Client: Which surface does my 64-residue minibinder cover on its target, a PRC-barrel domain-containing protein from Clostridiaceae?

Target: MLKRGSECIGLPVLCLDERCRITTVKDILYCTENFKVFSFLIKEGGYFYEPKMIFFKDILEIHENSIKIQNQKSVHTIKRKIEKVNSIQSIIGLEIITIDGNTIGMVQDVLIEVGTGKIVNFILSESLFDDLMEGRPQLPVTNVFEVHDRSIILPENMTHTILHDTGGIKKKFSLE

Starting binder: MKIEDILKMFSKEELRILKAGAEITLDVLRKAYRQDISGEERKEVANALEITFNFKRKVERELQ

Modelled complex:
Amino acid sequence: MLKRGSECIGLPVLCLDERCRITTVKDILYCTENFKVFSFLIKEGGYFYEPKMIFFKDILEIHENSIKIQNQKSVHTIKRKIEKVNSIQSIIGLEIITIDGNTIGMVQDVLIEVGTGKIVNFILSESLFDDLMEGRPQLPVTNVFEVHDRSIILPENMTHTILHDTGGIKKKFSLE
Amino acid sequence: MKIEDILKMFSKEELRILKAGAEITLDVLRKAYRQDISGEERKEVANALEITFNFKRKVERELQ
Repeated sequence: MLKRGSECIGLPVLCLDERCRITTVKDILYCTENFKVFSFLIKEGGYFYEPKMIFFKDILEIHENSIKIQNQKSVHTIKRKIEKVNSIQSIIGLEIITIDGNTIGMVQDVLIEVGTGKIVNFILSESLFDDLMEGRPQLPVTNVFEVHDRSIILPENMTHTILHDTGGIKKKFSLE
Repeated sequence: MKIEDILKMFSKEELRILKAGAEITLDVLRKAYRQDISGEERKEVANALEITFNFKRKVERELQ
């Protein structure tokens, strides 16, 4: 099953043993080396507060409308910075730039395979009018992408991997 | 009247200022997207990111 990162954020977290709703997903953390979901953040840290999360390995099921865990023992308080982990929300709005300096688009969302936690595609933003006609382009994610403050650098020419015609008004009309 | 036609009325110096403004706006919106905001507010910020990026791209094309 494929879900957008934006569809996972805000999902309620349900505990089977306690038969209760704990909270909602606040963010998704992924490993920067392999682009796989590491954890779901359920409480963001602040000056006086430590963040809380649920590791992906402890998730029993990701359903359309909820995330299920066995019990509240799966909730961890983070006391130290976790190396080589980044936020999905921090990559929204980043520009995708090829090594030769061409801007391909901007990350609008991510597509996640929920069984494996793999981030499989970036959903790109272009002109709103073009997206309505053909649907948003999607870029298959590989572990060679370099994520920076404002951009994601493609270290090779990977524009040929971009998936077009992912749905939209033009596709509906072409199918008769 | 299309936005591209309107952009031709600006000097190159004015277009560079518009591009810089769009870049600053994108930075503000990226930071806003990372905040603890509602799902509806998050959708609004994502839409604003798209609009701002598309506008910046139109300005960049006119500068070339």

Consultant: It covers the target's strands around G93, E95, M106 and S125, with helical Q89 and S90 and charged K26, R136 and R150 nearby. Binder helix 2 supplies D27, R30, Y33 and R34, a loop supplies D36, and helix 3 runs along the site from R42 to R57. All structures and outcomes here are computed, with no measurement behind them.

Client: In the first trial, would D27→E, Y33→S, R34→D and N54→K leave it binding any differently?

Consultant: Yes, far more weakly, by prediction, with no reliable pose. Y33 originally rests against the target's Q89 and I92, and R34 hydrogen-bonds to its S90 backbone. Serine lacks the ring and aspartate cannot donate that bond, so either could contribute. The starting design stays.

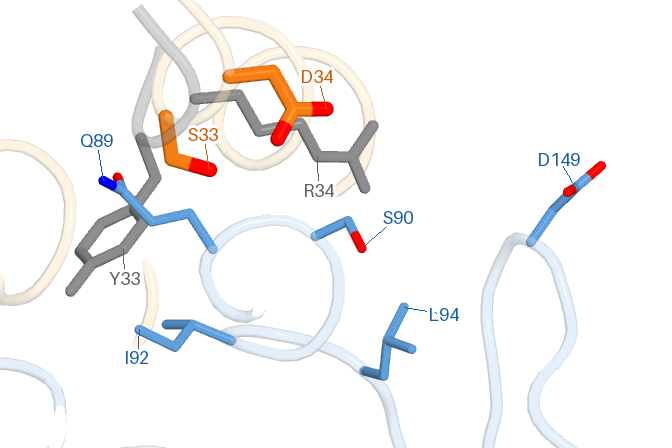
R34→D and Y33→S near Q89, S90 and I92, with old side chains gray, new ones orange and target residues blue. These views use one predicted model apiece and draw its polar contacts as dashes; only those that persist from model to model count as bonds in the text.

Client: Hypothetically, would Y33→S, L49→Y, F53→W and N54→K make it worse or better?

Consultant: Much worse, in the model, which cannot place it confidently. L49 lies against the target's G93 and M106, and F53 spans E95, T103, G105, M106 and S125. Larger rings may crowd that surface, though Y33→S and N54→K recur too.

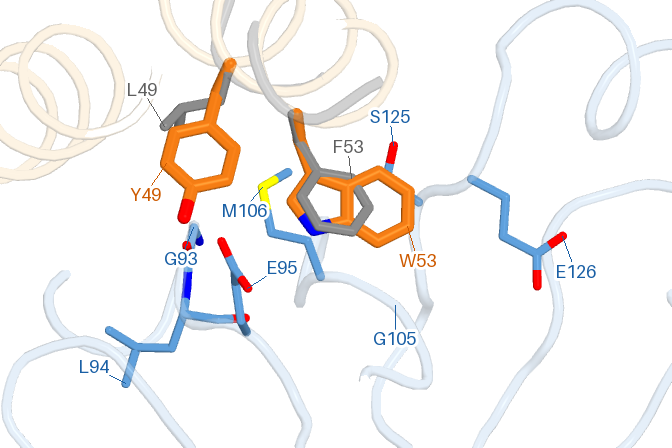
F53→W and L49→Y near G93, G105 and M106, laid onto the earlier design's pose.

Client: Is the variant with L49→I, E50→Q, F53→A and N54→H a stronger or weaker binder?

Consultant: Far weaker, as predicted, and its position is uncertain. Alanine removes the F53 ring, while glutamine lacks the charge for E50's salt bridge with the target's R136. Both are plausible costs.

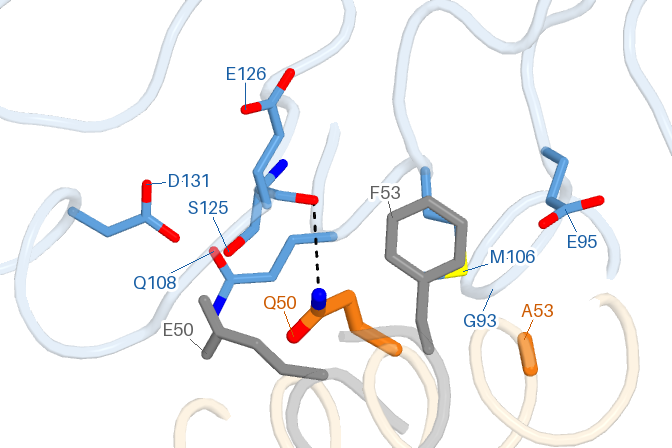
E50→Q and F53→A near E95, M106 and S125.

Client: In the model, do L49→M, N54→T and R57→M tighten or loosen the complex?

Consultant: They tighten it, making this the best design so far. M49 keeps the target's G93 and M106 and also reaches I92. T54 meets L128, which asparagine only grazes, and M57 takes over arginine's contact with T103. More nonpolar contact probably helps, even as E50 loses its hydrogen bond to S125, but the credit is shared.

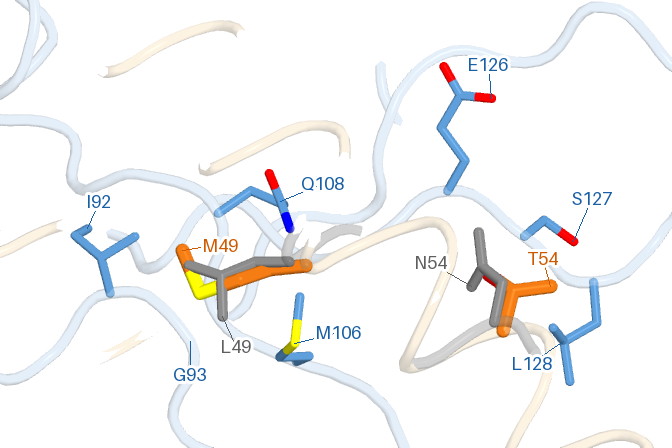
L49→M and N54→T near I92, M106 and L128.

Client: Do Q35→G, F53→D and T54→P disrupt association?

Consultant: Yes, severely, in the prediction, leaving no dependable pose. Loop residue Q35 hardly meets the target. The likelier problems are aspartate replacing a ring near the target's acidic E95, and proline interrupting helix 3.

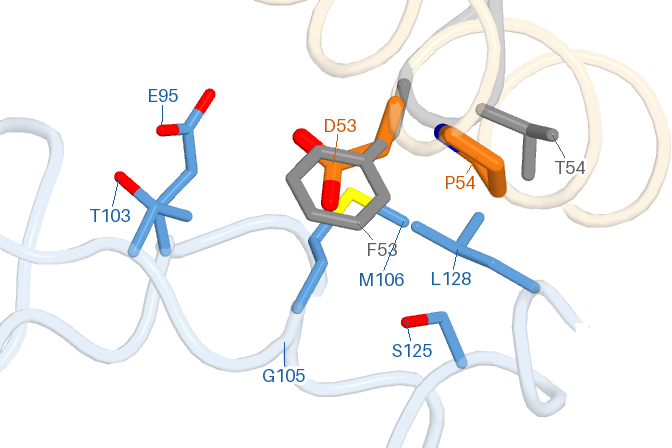
F53→D and T54→P near E95, M106 and L128, laid onto the earlier design's pose.

Client: Would E14→Q, R42→K, V45→I and A46→S alter binding relative to the best design so far?

Consultant: Yes, it is predicted to bind more strongly, so all four changes carry forward. S46 offers a hydroxyl and hydrogen-bonds to the target's Q108, which alanine only brushes. K42 preserves arginine's bond to Q89, while positions 14 and 45 make no lasting target contact. Serine is the visible explanation, though it is not isolated.

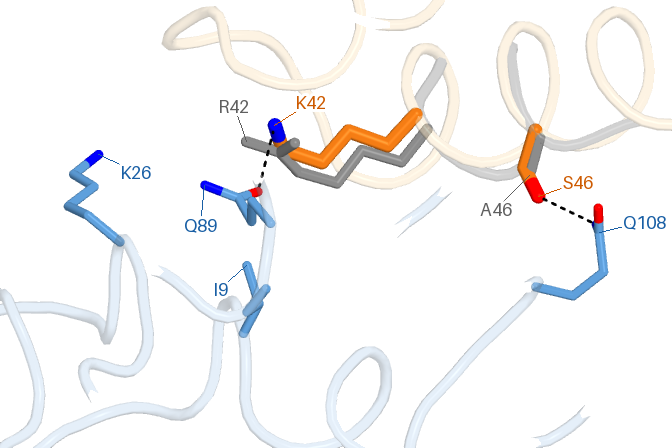
R42→K and A46→S near Q89 and Q108.

Client: Would E4→H, Y33→Q and F53→I make that design worse or better?

Consultant: Much worse, by prediction, with no settled placement. E4, in helix 1, has no steady target contact. The other changes remove both aromatic contacts, and branched isoleucine probably covers the target's G105 and M106 less well than a flat ring.

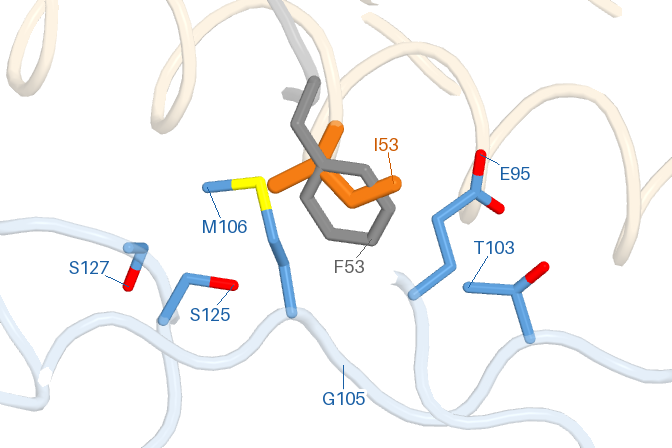
F53→I near E95, G105 and M106.

Client: Is a variant with R30→Q, D36→E and E50→Y stronger or weaker?

Consultant: Far weaker in the model, and not reliably docked. In the best design so far, these binder positions form salt bridges with the target's E95, K26 and R136, respectively. Glutamine and tyrosine give up the necessary charges, which may explain the loss.

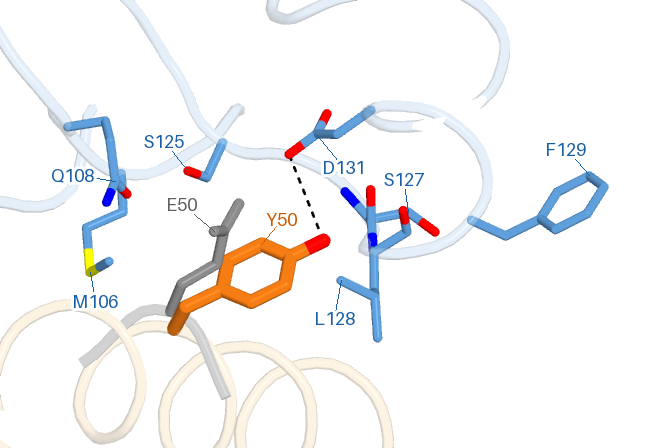
E50→Y near Q108, S125 and D131.

Client: Do K42→R, I45→V, M49→L and M57→R tighten or loosen the modelled complex?

Consultant: They loosen it. These return to starting residues, and contacts largely survive: R42 bonds to the target's Q89, L49 meets G93 and M106, and R57 adds a bond to the T103 backbone. E50 shifts toward the like-charged D131, a possible cost, but the contacts give no clear explanation.

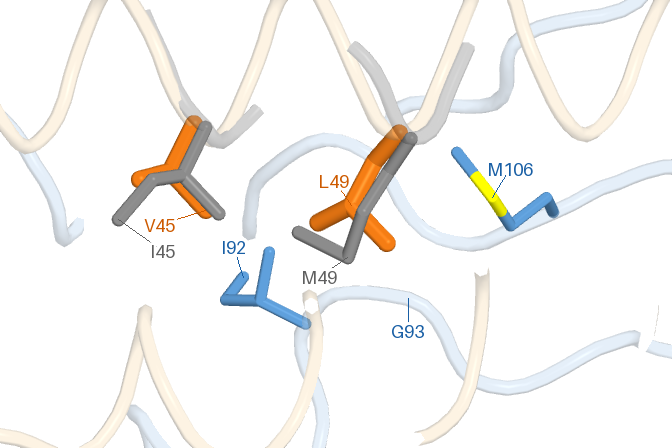
M49→L and I45→V near I92, G93 and M106.

Client: Do Y33→F, E50→L, M57→R and K58→E disrupt association?

Consultant: Yes, it is predicted to weaken. F33 keeps tyrosine's contacts, L50 meets the target's S127 and L128, and R57 gains backbone hydrogen bonds. However, the bridges from E50 to R136 and from K58 to the target's D130 disappear, and they may be worth more.

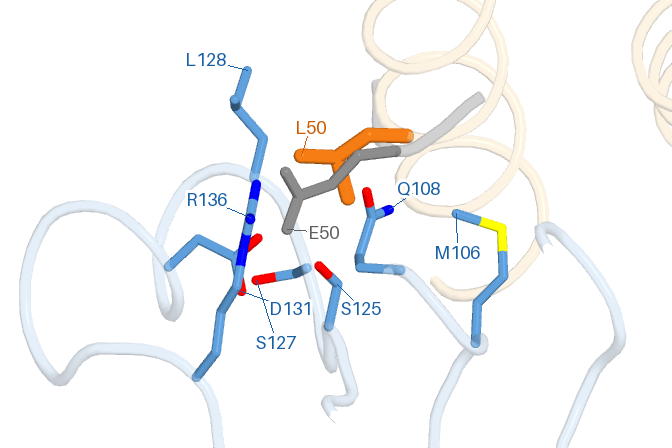
E50→L near S127, L128 and R136.

Client: Would E4→H, Y33→L and S46→L leave it binding any differently?

Consultant: Yes, far more weakly, according to the model. H4 makes no steady contact. L33 keeps the target's I92 but loses Q89, and L46 trades the Q108 hydrogen bond for contact with I92. Nonpolar bulk seems a poor exchange for those glutamine contacts.

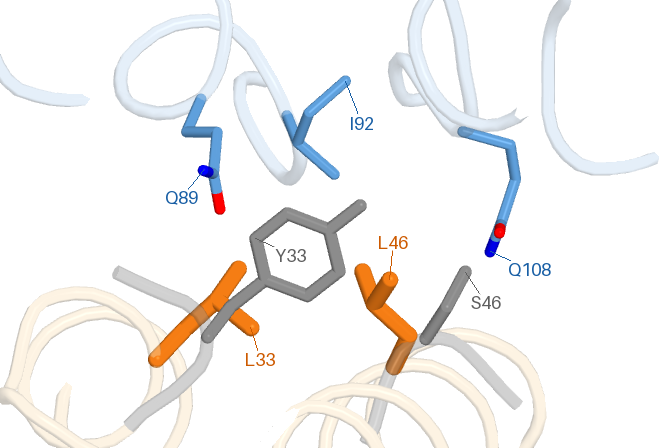
Y33→L and S46→L near Q89, I92 and Q108.

Client: Hypothetically, would E4→Q, E50→M and F53→Y make it worse or better?

Consultant: Much worse, the prediction says. Y53 hydrogen-bonds to the target's E95 but loses T103, S125 and S127, and the binder's R30 loses its own bridge to E95. M50 also forfeits R136. The new hydroxyl apparently cannot make up for all that.

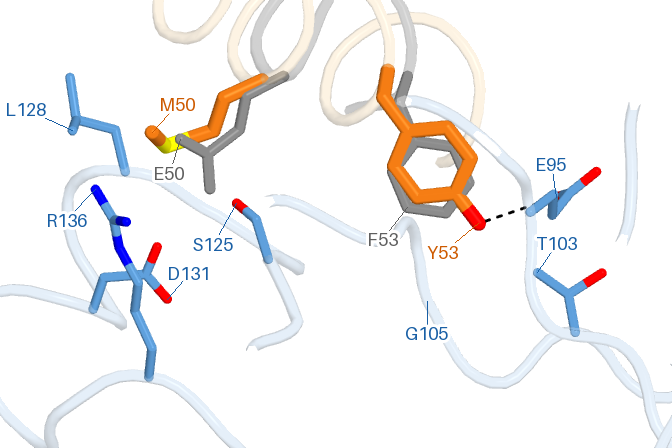
F53→Y and E50→M near E95, S125 and R136.

Client: Is the variant with D27→Y, K42→Q and M57→A stronger or weaker?

Consultant: Its predicted binding is far weaker. Y27 only skims the target's R150, where aspartate forms a salt bridge. Q42 loses the Q89 hydrogen bond, and little A57 touches L128 instead of T103. Any of these losses could matter.

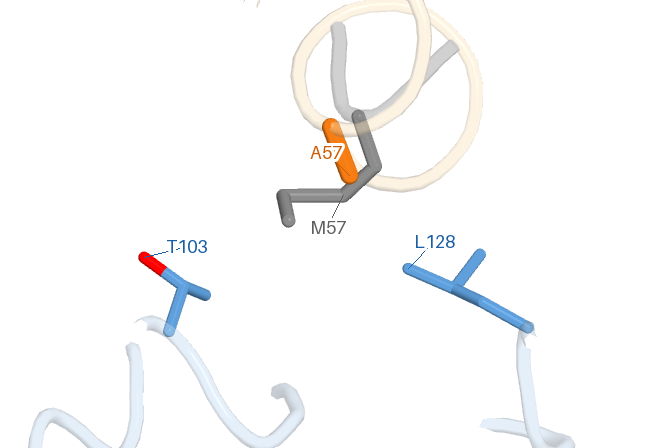
M57→A near T103 and L128.

Client: In the model, do D36→Y, E50→R, K56→Q and K58→R tighten or loosen the complex?

Consultant: They loosen it greatly, until no pose is trustworthy. The binder's D36 and K56 lose the charges that pair with the target's K26 and E95. Arginine at 50 would also put a positive charge near R136, probably turning attraction into repulsion.

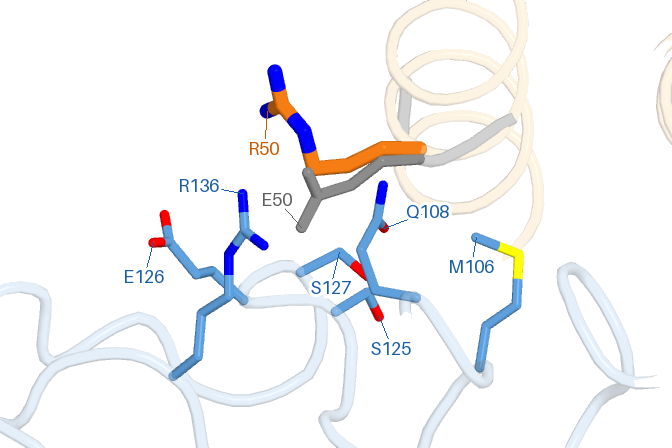
E50→R near S125, E126 and R136.

Client: Do D27→E, R30→L and Y33→I disrupt association?

Consultant: Yes, badly, in the prediction, and the pose is unresolved. All lie in helix 2. Glutamate keeps the charge but lengthens the reach, and isoleucine removes a ring. Leucine can reproduce neither R30's hydrogen bond to the target's G93 backbone nor its E95 bridge, a likely cost.

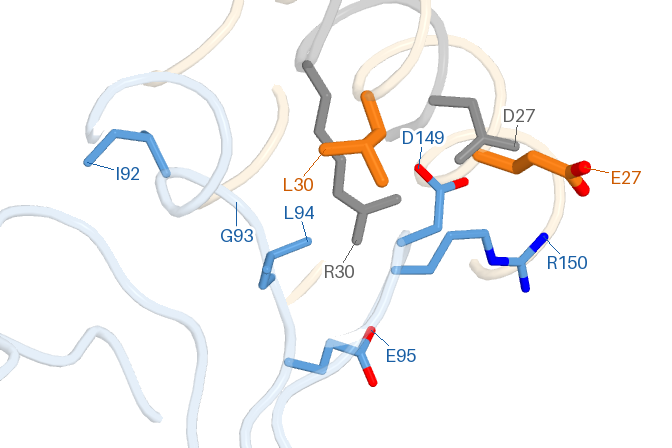
R30→L and D27→E near G93, E95 and R150.

Client: Would D27→S, R30→K and E50→M make any difference to binding?

Consultant: Yes, it is expected to be far weaker. K30 holds the target's G93 but misses E95, S27 lets go of R150, and M50 loses R136 while touching Q108, S125 and L128. This again suggests that nonpolar contact cannot replace the charge pairs.

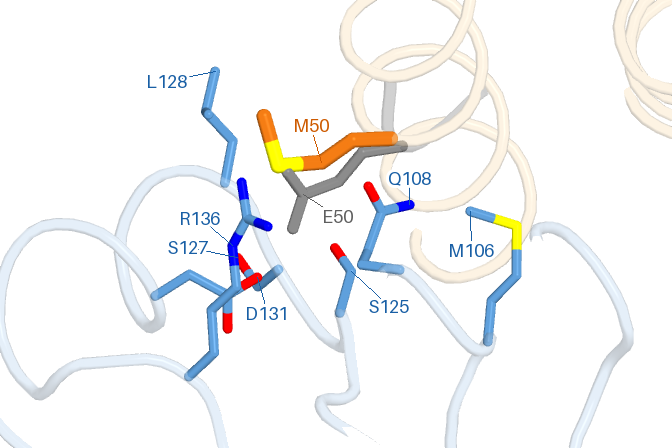
E50→M near Q108, L128 and R136.

Client: Would Y33→F, K42→R, S46→G and K58→Q make it worse or better?

Consultant: Worse, by prediction. F33 and R42 preserve their contacts around the target's Q89. G46 loses the Q108 bond and Q58 the D130 bridge, which look the likelier causes. Glycine may also destabilize helix 3.

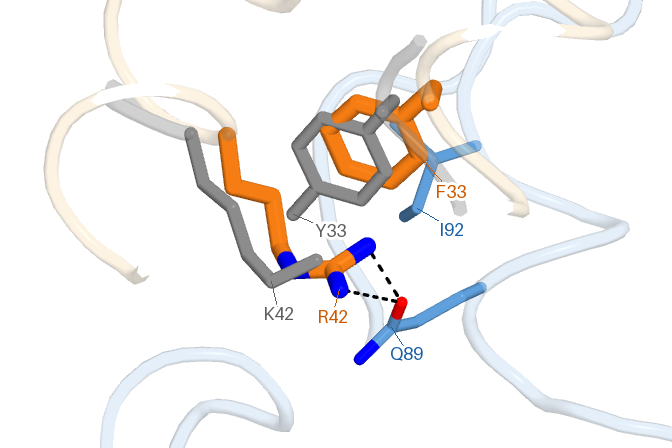
Y33→F and K42→R near Q89 and I92.

Client: Is the variant with D27→E, R30→F, E50→T and F53→S stronger or weaker?

Consultant: Far weaker, as modelled, with no convincing placement. It removes the charges facing the target's E95 and R136 along with the ring over G105 and M106, so the damage cannot be assigned to one change.

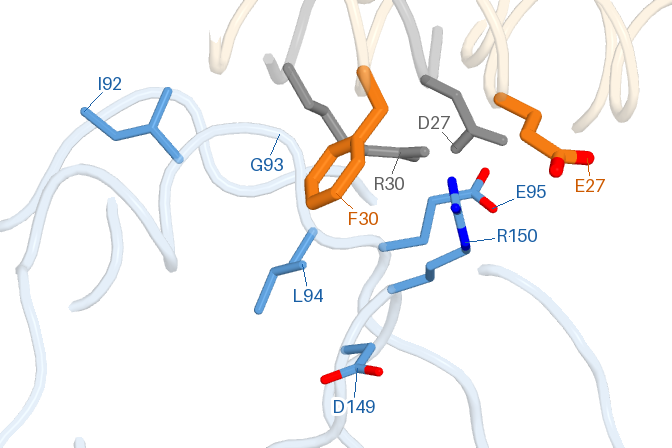
R30→F and D27→E near G93, E95 and R150.

Client: Do D27→Q, Y33→F and M49→L tighten or loosen the modelled complex?

Consultant: They loosen it greatly. F33 and L49 keep their predecessors' contacts, while Q27 hydrogen-bonds to the target's R150 without a salt bridge. Y33→F and M49→L each appear in milder losses, which points toward the missing charge at 27 without proving it.

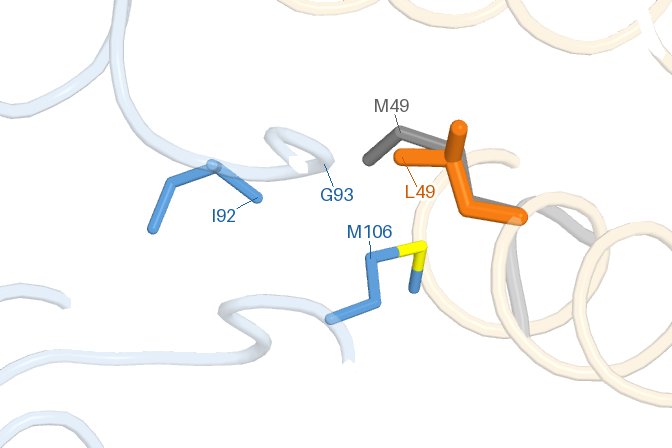
M49→L near I92, G93 and M106.

Client: Which design comes out best overall?

Consultant: The one from the sixth trial, carrying E14→Q, R42→K, V45→I, A46→S, L49→M, N54→T and R57→M. It is predicted to bind far better than the start, with a confidently modelled interface.

Final binder: MKIEDILKMFSKEQLRILKAGAEITLDVLRKAYRQDISGEEKKEISNAMEITFTFKMKVERELQ

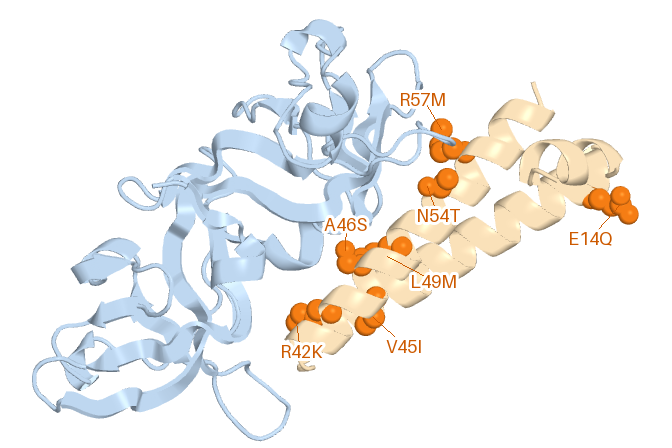
The whole final complex, with the target pale blue, the binder pale orange and side chains that differ from the start as orange spheres.

Client: What does this target want from a binder?

Consultant: The predictions favor a nonpolar center surrounded by matched charges. On the binder, that means phenylalanine at 53 over the target's G105 and M106, methionines at 49 and 57 against M106 and T103, threonine at 54, and an aromatic ring at 33 against Q89 and I92.

Around these, they favor acidic D27, D36 and E50 facing the target's R150, K26 and R136, with basic R30 and K56 facing its E95, and K58 facing its D130. The binder's R30, R34, K42 and S46 add hydrogen bonds to G93, S90, Q89 and Q108, respectively.

Changes always come in groups here, so individual preferences remain inferences. Still, the predictions argue against neutralizing or reversing those charges, replacing F53 even with another ring, removing the ring at 33, or giving up the small hydrogen-bonding side chain at 46.